The target was an HPF/RaiA family ribosome-associated protein from Actinomycetota.

Target sequence: MTLPDELSIVDQTLRIGAGVEPSERPAIVEHWTSLDHRLRSFDPAAVELQLTVKERDTPSQKATLEAWIAGFPRLVATSHRTDFDAAMMEVRDDLIRQITDTKQRTEPRNNKHRRDTTRHG

Starting nanobody, numbered sequentially along the chain: QVQLQESGGGLVQAGGSLRLSCAASGRTSIIVAMGWFRQAPGKEREFVAAISGARGRTKYVDSVKGRFTISRDNSKNTVYLEMNSLKPEDTAVYYCGARRTFYDDESRPENYDYWGQGTQVTVSS

This is the structural model for those sequences.
């Protein structure tokens, strides 16, 4: 059973850059289902993801996943894992954690500010 | 389903200006990029400009750089094409397209999922 035009928000908004081949994109999107679930509440037009990998397949490999989400500061997740698949999982999980933390800071609750300069979106 | 409706076309003298609008309706939350293409009689639909992503990145075909500006108003789900210094060779039907992903070349019409019906721009000499 195949549903045409079904796309995850990650599949809609992920731009891959240096260090990742176009043929690898489907596998990355598939492995990032948990990130898709975290982003599902946002409009795709308000989300942009960019993945780059520097010095791939060397001891100095660095994966970087950046996110621009409306109402959020720019989020950056990095991994220095030399195993590419492990690096992809690490940046995925790090970004999920940052999104969760940002949502918690913006929710109303018993949060006594140490300063009077808190900004809301 | 997404519906796109272009407007703002017309007849203008060379050197003049026009502003095209493309309003999206329906399930617009699935759109990550919109673009303008044009088609002259007997020719293939060609890329003009696109705007994409949360950062609003833009791309233009070389022949319109410096003369055309693409912009958008997300609160109205509308994309604009401001066309200045129009030339007779800009005469065409202008189509608005929308796409659900970033991962393919945005200058290729086959990578767009939805299309409007087009608006005629005619530039007289």
């Amino acid at each position: 059973m195949t549903l045409p035009d079904e796309l995850s928000i990650v599949d809609q908004t992920l731009r891959i850059g240096a260090g990742v081949e176009p043929s690898e994109r489907p596998a990355i999107v598939e492995h990032w289902t948990s990130l898709d679930h975290r982003l599902r509440s946002f409009d795709p037009a308000a989300v942009e993801l960019q993945l780059t990998v520097k010095e791939r397949d060397t001891p100095s490999q660095k994966a970087t996943l950046e996110a621009w989400i409306a109402g959020f500061p720019r989020l950056v997740a990095t991994s220095h894992r030399t195993d590419f698949d492990a690096a992809m999982m690490e940046v995925r999980d790090d970004l999920i954690r940052q999104i969760t933390d940002t949502k918690q800071r913006t929710e109303p609750r018993n949060n006594k500010h140490r300063r009077d300069t808190t900004r809301h979106g | 389903q997404v519906q796109l409706q272009e407007s703002g076309g017309g007849l203008v003298q060379a050197g003049g200006s026009l502003r095209l609008s493309c309003a999206a309706s329906g399930r617009t939350s699935i759109i990550v990029a919109m673009g303008w293409f044009r088609q002259a009689p007997g020719k293939e639909r060609e890329f003009v400009a696109a705007i994409s992503g949360a950062r609003g990145r833009t791309k233009y075909v070389d022949s319109v750089k410096g003369r055309f500006t693409i912009s958008r108003d997300n609160s109205k789900n509308t994309v604009y094409l401001e066309m200045n210094s129009l030339k007779p060779e800009d005469t065409a039907v202008y189509y608005c397209g929308a796409r659900r992903t970033f991962y393919d070349d945005e200058s290729r019409p086959e990578n767009y999922d939805y299309w409007g019906q087009g608006t005629q721009v005619t530039v007289s000499s």

All structures and changes in binding described here came from computation, not from measurement.

The first variant, S29T/I31K/R55N, was expected to hurt binding, and it could not be placed reliably on the target. In the starting nanobody, S29 and I31 of CDR1 only grazed the target near A45. R55 in CDR2 did more, lying against the target's W68 and hydrogen bonding to its E48 through the backbone. Asparagine is probably too short to cover a tryptophan ring as arginine can, though the CDR1 mutations may have shared the blame. The starting design remained the current lead.

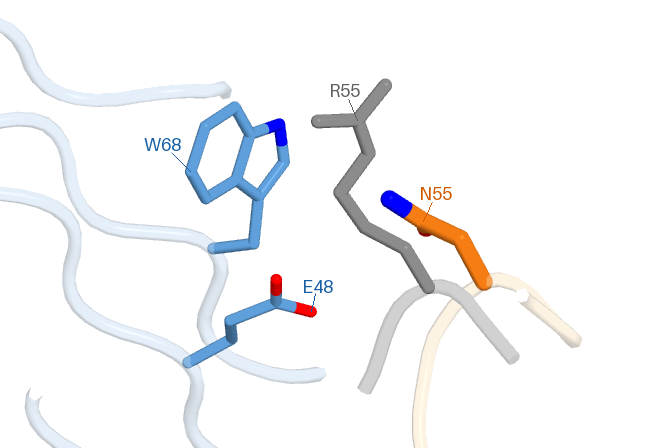
R55N is shown near target E48 and W68, with the variant laid onto the earlier design's pose, the old side chain in gray, the new one in orange and the target's residues in blue. Here and below, any dashes link polar atoms that lie close in one sampled model; the discussion ignores those that don't recur across predictions.

V32L/R57Y was a poorer predicted binder than the current lead, with no dependable pose. V32 in CDR1 had rested against the target's Q12 and P44. R57 in CDR2 had formed a salt bridge with target E48 and a hydrogen bond with Q50, despite the like charge of target R15 nearby. Tyrosine could not supply that salt bridge, and leucine, which branches farther out than valine, may have fitted less well.

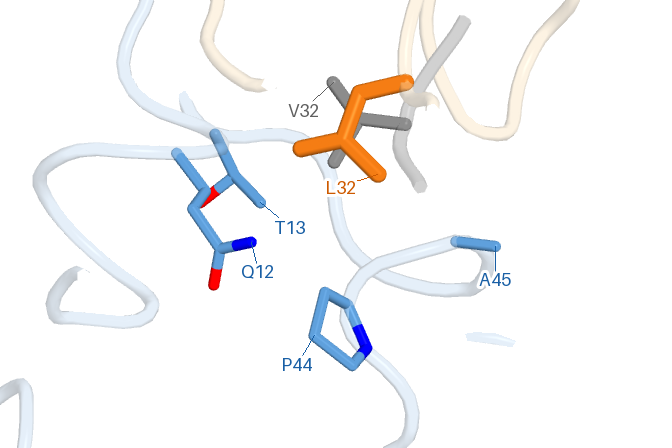
V32L is shown with target Q12, T13, P44 and A45.

Predicted affinity was lower for R100S/T101M in CDR3, and the complex was left uncertain. R100 had lain along the target's L7, with hydrogen bonds to the D5 backbone and, from its own backbone, to Q12. T101 had also leaned on Q12. Serine lacks the reach for arginine's side-chain contacts, while methionine replaced a compact side chain with a long, flexible one. Either could have unsettled the loop.

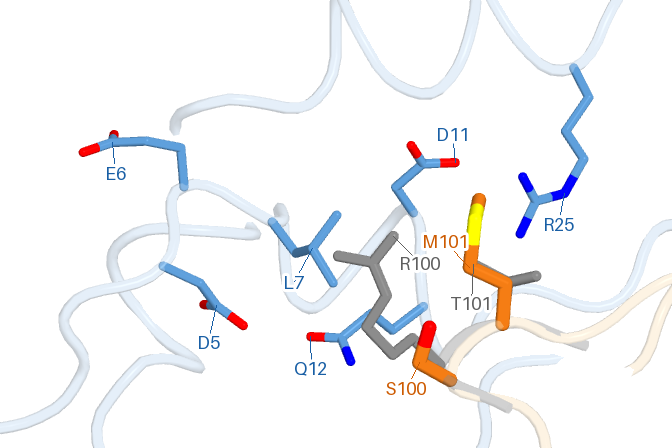
R100S and T101M are shown with target D5, E6, L7, D11, Q12 and R25.

S29G/G53P/R55Q was expected to reduce affinity, and no convincing binding mode emerged. S29 had been marginal, and G53 in CDR2 only brushed the target's A45 and E48. Proline, however, restricts the backbone where glycine leaves it free, so it may have distorted the loop, and glutamine removed the arginine that had covered target W68. The current lead stayed as it was.

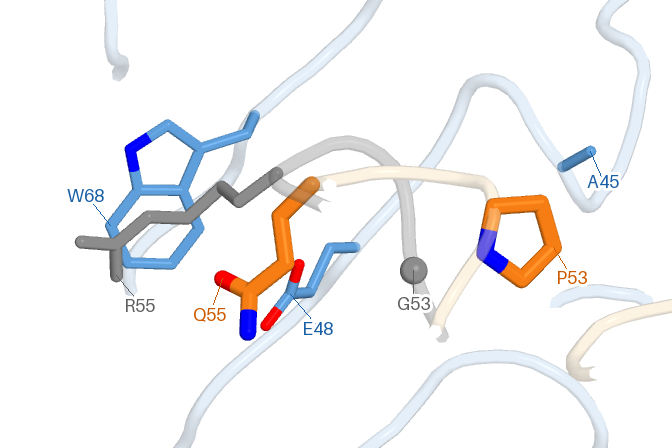
R55Q and G53P are shown near target A45, E48 and W68, with the variant laid onto the earlier design's pose.

V32I/G53W/T101I was a much better predicted binder. Where glycine had hardly reached the target, W53 now lay against A45. I32 kept the contact with target P44 but gave up Q12, and I101 moved from Q12 to the hydrophobic L7. Elsewhere, the nanobody's S29 settled against target D43 and made a backbone-to-backbone hydrogen bond with A45, while S52 gained a hydrogen bond to E48. In exchange, I30 lost its backbone hydrogen bond to target Q12, R57 its salt bridge with E48, and R100 its contact with L7.

A plausible reading was that extra nonpolar surface seated the nanobody more snugly on the short helical turn at P44 and A45, although no single mutation could be credited. This variant became the current lead.

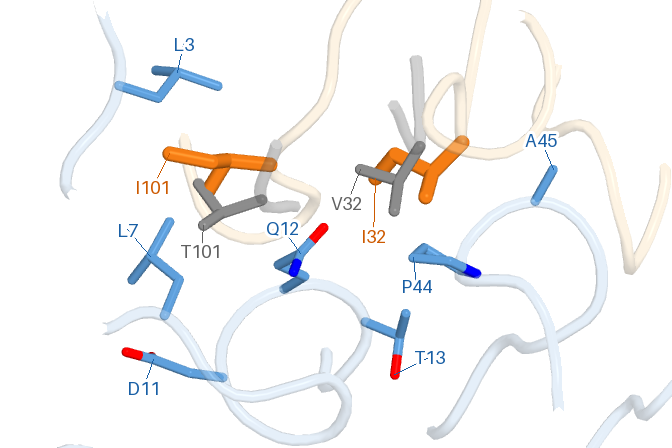
V32I and T101I are shown with target L3, L7, D11, Q12, T13, P44 and A45.

With I31V/S52F, predicted affinity was far lower than for the new lead, and the nanobody found no settled position. I31 had only skimmed the target's A45, but S52 had been hydrogen bonded to E48. Phenylalanine has no hydroxyl and would put a bulky ring beside that carboxylate, which made it the likelier culprit.

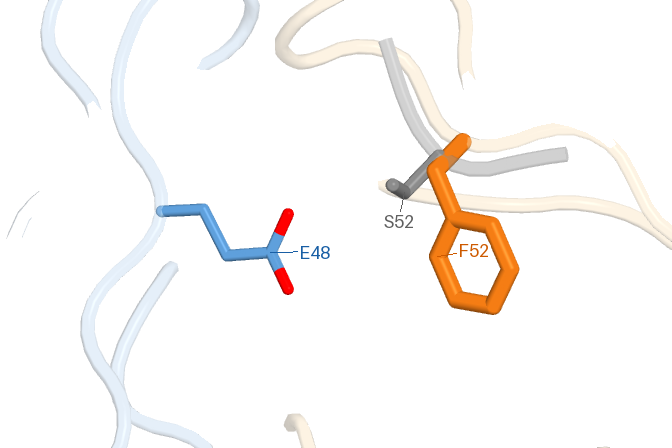
S52F is shown with target E48.

I31E/S52R/Y103N was expected to hurt binding badly and gave no trustworthy pose. Arginine might in principle pair with the target's E48, but it is much larger than the serine that had bonded there and could also be repelled by target R15. Meanwhile, Y103N removed a CDR3 ring that had rested on target R25, and I31E introduced an acid in the neighborhood of target D43.

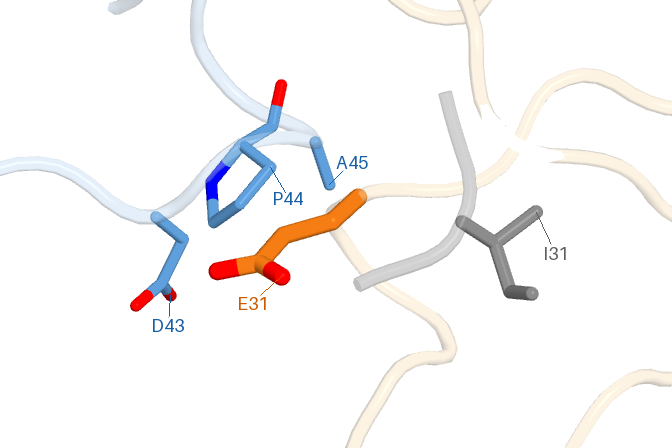
I31E is shown near target D43, P44 and A45, with the variant laid onto the earlier design's pose.

A54S/R57L/I101V was a far poorer predicted binder, and its placement was unresolved. A54 in CDR2 had nestled against the target's A46 and V47, a nonpolar spot where a hydroxyl might go unsatisfied. Leucine would have relieved the like-charge pairing of R57 with target R15, but may have lost the close contact between them too. Valine shortened the side chain that had reached target L7.

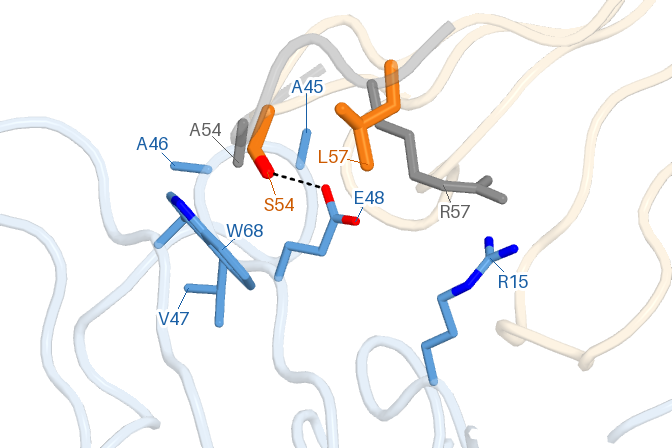
A54S and R57L are shown with target R15, A45, A46, V47, E48 and W68.

I31H/A54S was likewise expected to reduce affinity sharply, again without a reliable complex. I31 had made only a glancing contact with the target's A45, so the recurrence of A54S strengthened the suspicion that the patch at A46 and V47 preferred a plain methyl group. Histidine could still have disturbed CDR1 itself. The current lead was kept.

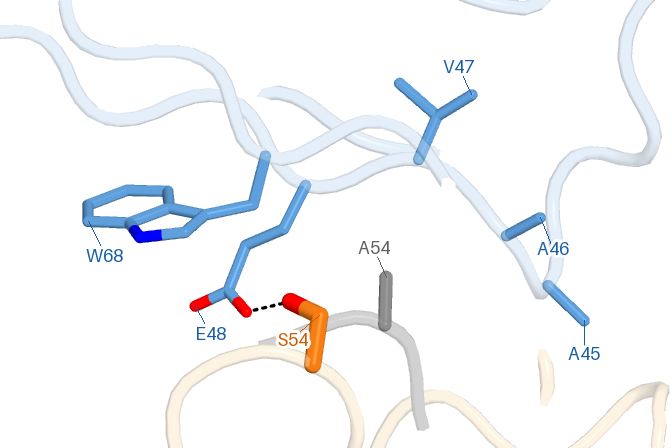
A54S is shown with target A45, A46, V47, E48 and W68.

For S29N/R55K, predicted affinity was lower. N29 preserved the contact with target D43 and the backbone hydrogen bond with A45. K55 reproduced what R55 did in the current lead, lying against target E48 and W68, bonding to E48 through its backbone and hydrogen bonding to Q50. The contacts therefore did not explain the decline.

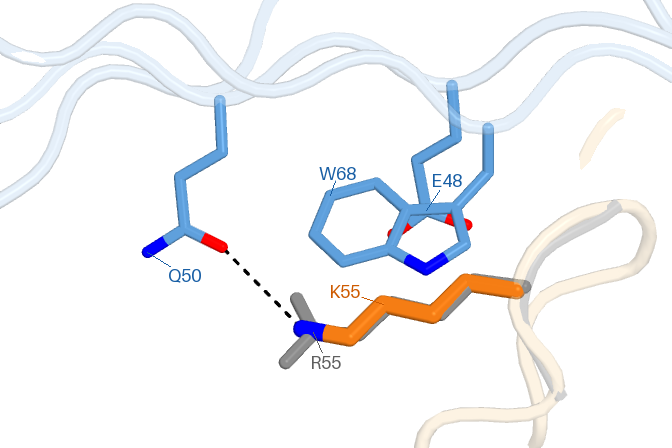
R55K is shown with target E48, Q50 and W68.

R99L/I101T was expected to enhance affinity. Restoring the original threonine at 101 traded the contact with target L7 for the earlier one with Q12, a polar neighbor that may suit it. Neither arginine nor leucine at 99 touched the target consistently, so any effect there was presumably indirect, perhaps on the shape of CDR3. The two contributions could not be separated. This variant became the current lead, carrying V32I, G53W and R99L relative to the start.

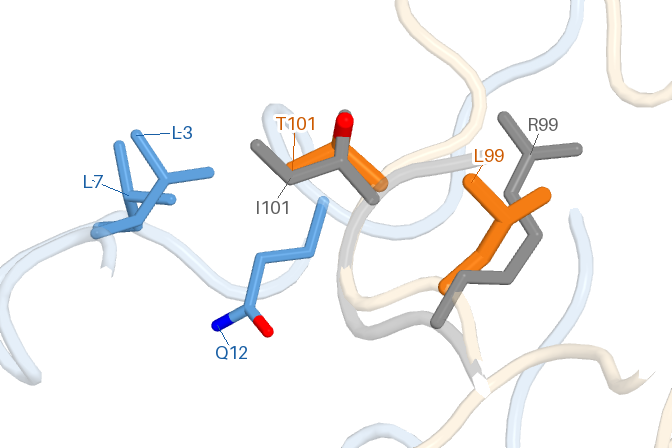
I101T and R99L are shown with target L3, L7 and Q12.

W53Y/R55Y/E106D was expected to hurt binding severely, and the model could not position it with confidence. In the current lead, W53 covered the target's A45, R55 engaged E48, Q50 and W68, and E106 in CDR3 formed a salt bridge with R15. The tyrosines offered a smaller ring at 53 and no positive charge at 55, and aspartate may have been too short to reach R15.

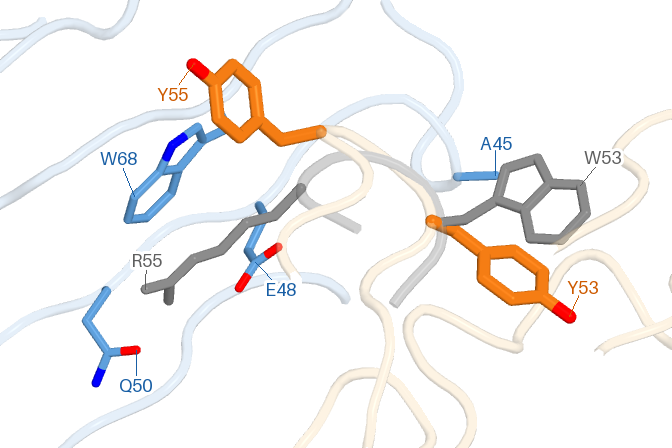
R55Y and W53Y are shown with target A45, E48, Q50 and W68.

Predicted affinity was much lower for I31F/R55K/D113G. F31, for all its size, only grazed the target's P44 and A45. K55 held on to target E48 and W68 but this time lost the hydrogen bond to Q50, while A54 picked up a contact with E48. Position 113 in CDR3 had no lasting target contact before or after. These modest shifts hardly accounted for so large a drop, and glycine may also have loosened CDR3.

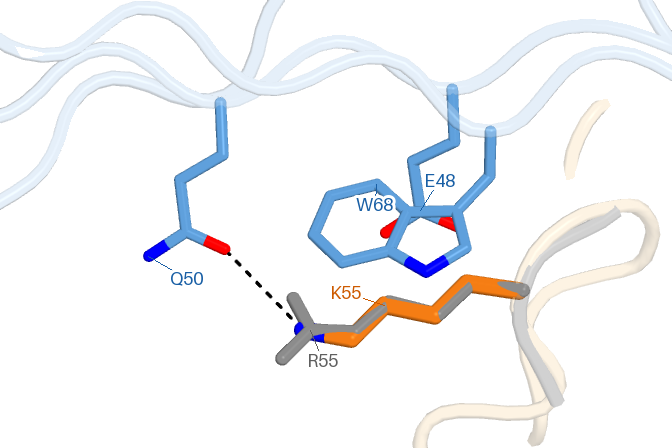
R55K is shown with target E48, Q50 and W68.

R27Q/I31V/S52R was a much poorer predicted binder, with no credible docked arrangement. R27 in CDR1 had not engaged the target consistently, and I31 had sat at the fringe of A45. Suspicion again fell on replacing S52, whose small hydroxyl-bearing side chain had bonded to target E48, though position 31 had changed in every variant that altered 52.

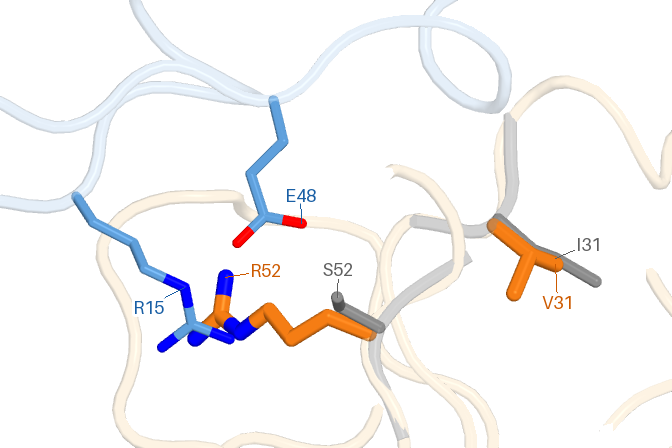
S52R and I31V are shown near target R15 and E48, with the variant laid onto the earlier design's pose.

I32S/T101V was expected to reduce affinity greatly, and its pose was uncertain. Serine withdrew the hydrophobic bulk that I32 had set against the target's P44. Valine kept the shape of T101 but removed its hydroxyl beside target Q12. Since the nonpolar isoleucine had been tolerated at 101, the loss at 32 seemed the more probable cause.

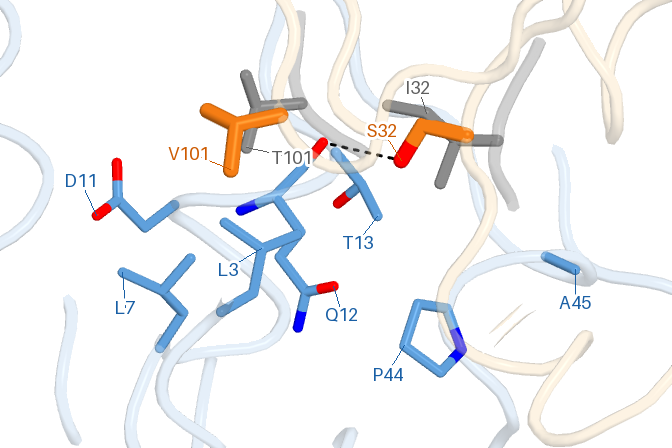
I32S and T101V are shown with target L3, L7, D11, Q12, T13, P44 and A45.

The best design overall was thus V32I/G53W/R99L, a far better predicted binder than the starting nanobody, with a confidently modelled interface.

Final sequence: QVQLQESGGGLVQAGGSLRLSCAASGRTSIIIAMGWFRQAPGKEREFVAAISWARGRTKYVDSVKGRFTISRDNSKNTVYLEMNSLKPEDTAVYYCGALRTFYDDESRPENYDYWGQGTQVTVSS

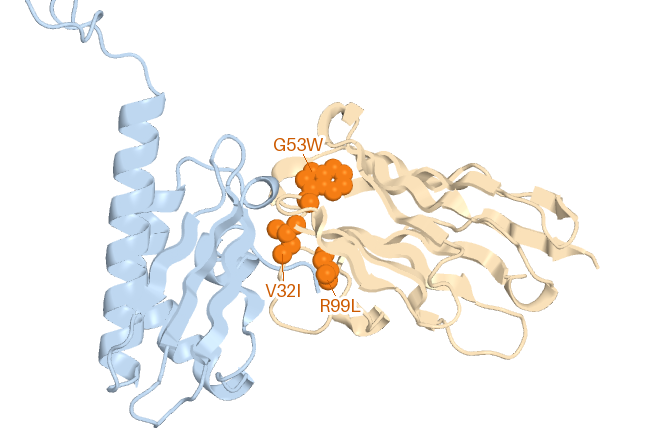
The whole final complex is shown with the target in pale blue, the nanobody in pale orange and the side chains that differ from the start as orange spheres.

Because mutations always came in groups, the preferences at individual positions remained inferences. Against the target's turn from P44 to V47, the predictions favored nonpolar side chains of graded size: isoleucine at nanobody position 32, tryptophan at 53 and alanine at 54, with the backbone of S29 bonded to A45. Along the strands bearing E48, Q50 and W68, they favored a small hydrogen-bonding serine at 52 and a long arginine at 55. In CDR3, they favored T101 beside target Q12, F102 bonded to the Q12 backbone and lying across T13, R15 and E48, the Y103 ring on R25, and an acidic E106 paired with R15, although F102 was never varied.

The changes to avoid, by these predictions, were bulk at 52, polar groups at 32 or 54, and replacement of R55, even by lysine. Every variant that altered I31 also fared worse despite that residue's faint target contact, so it too was best left alone.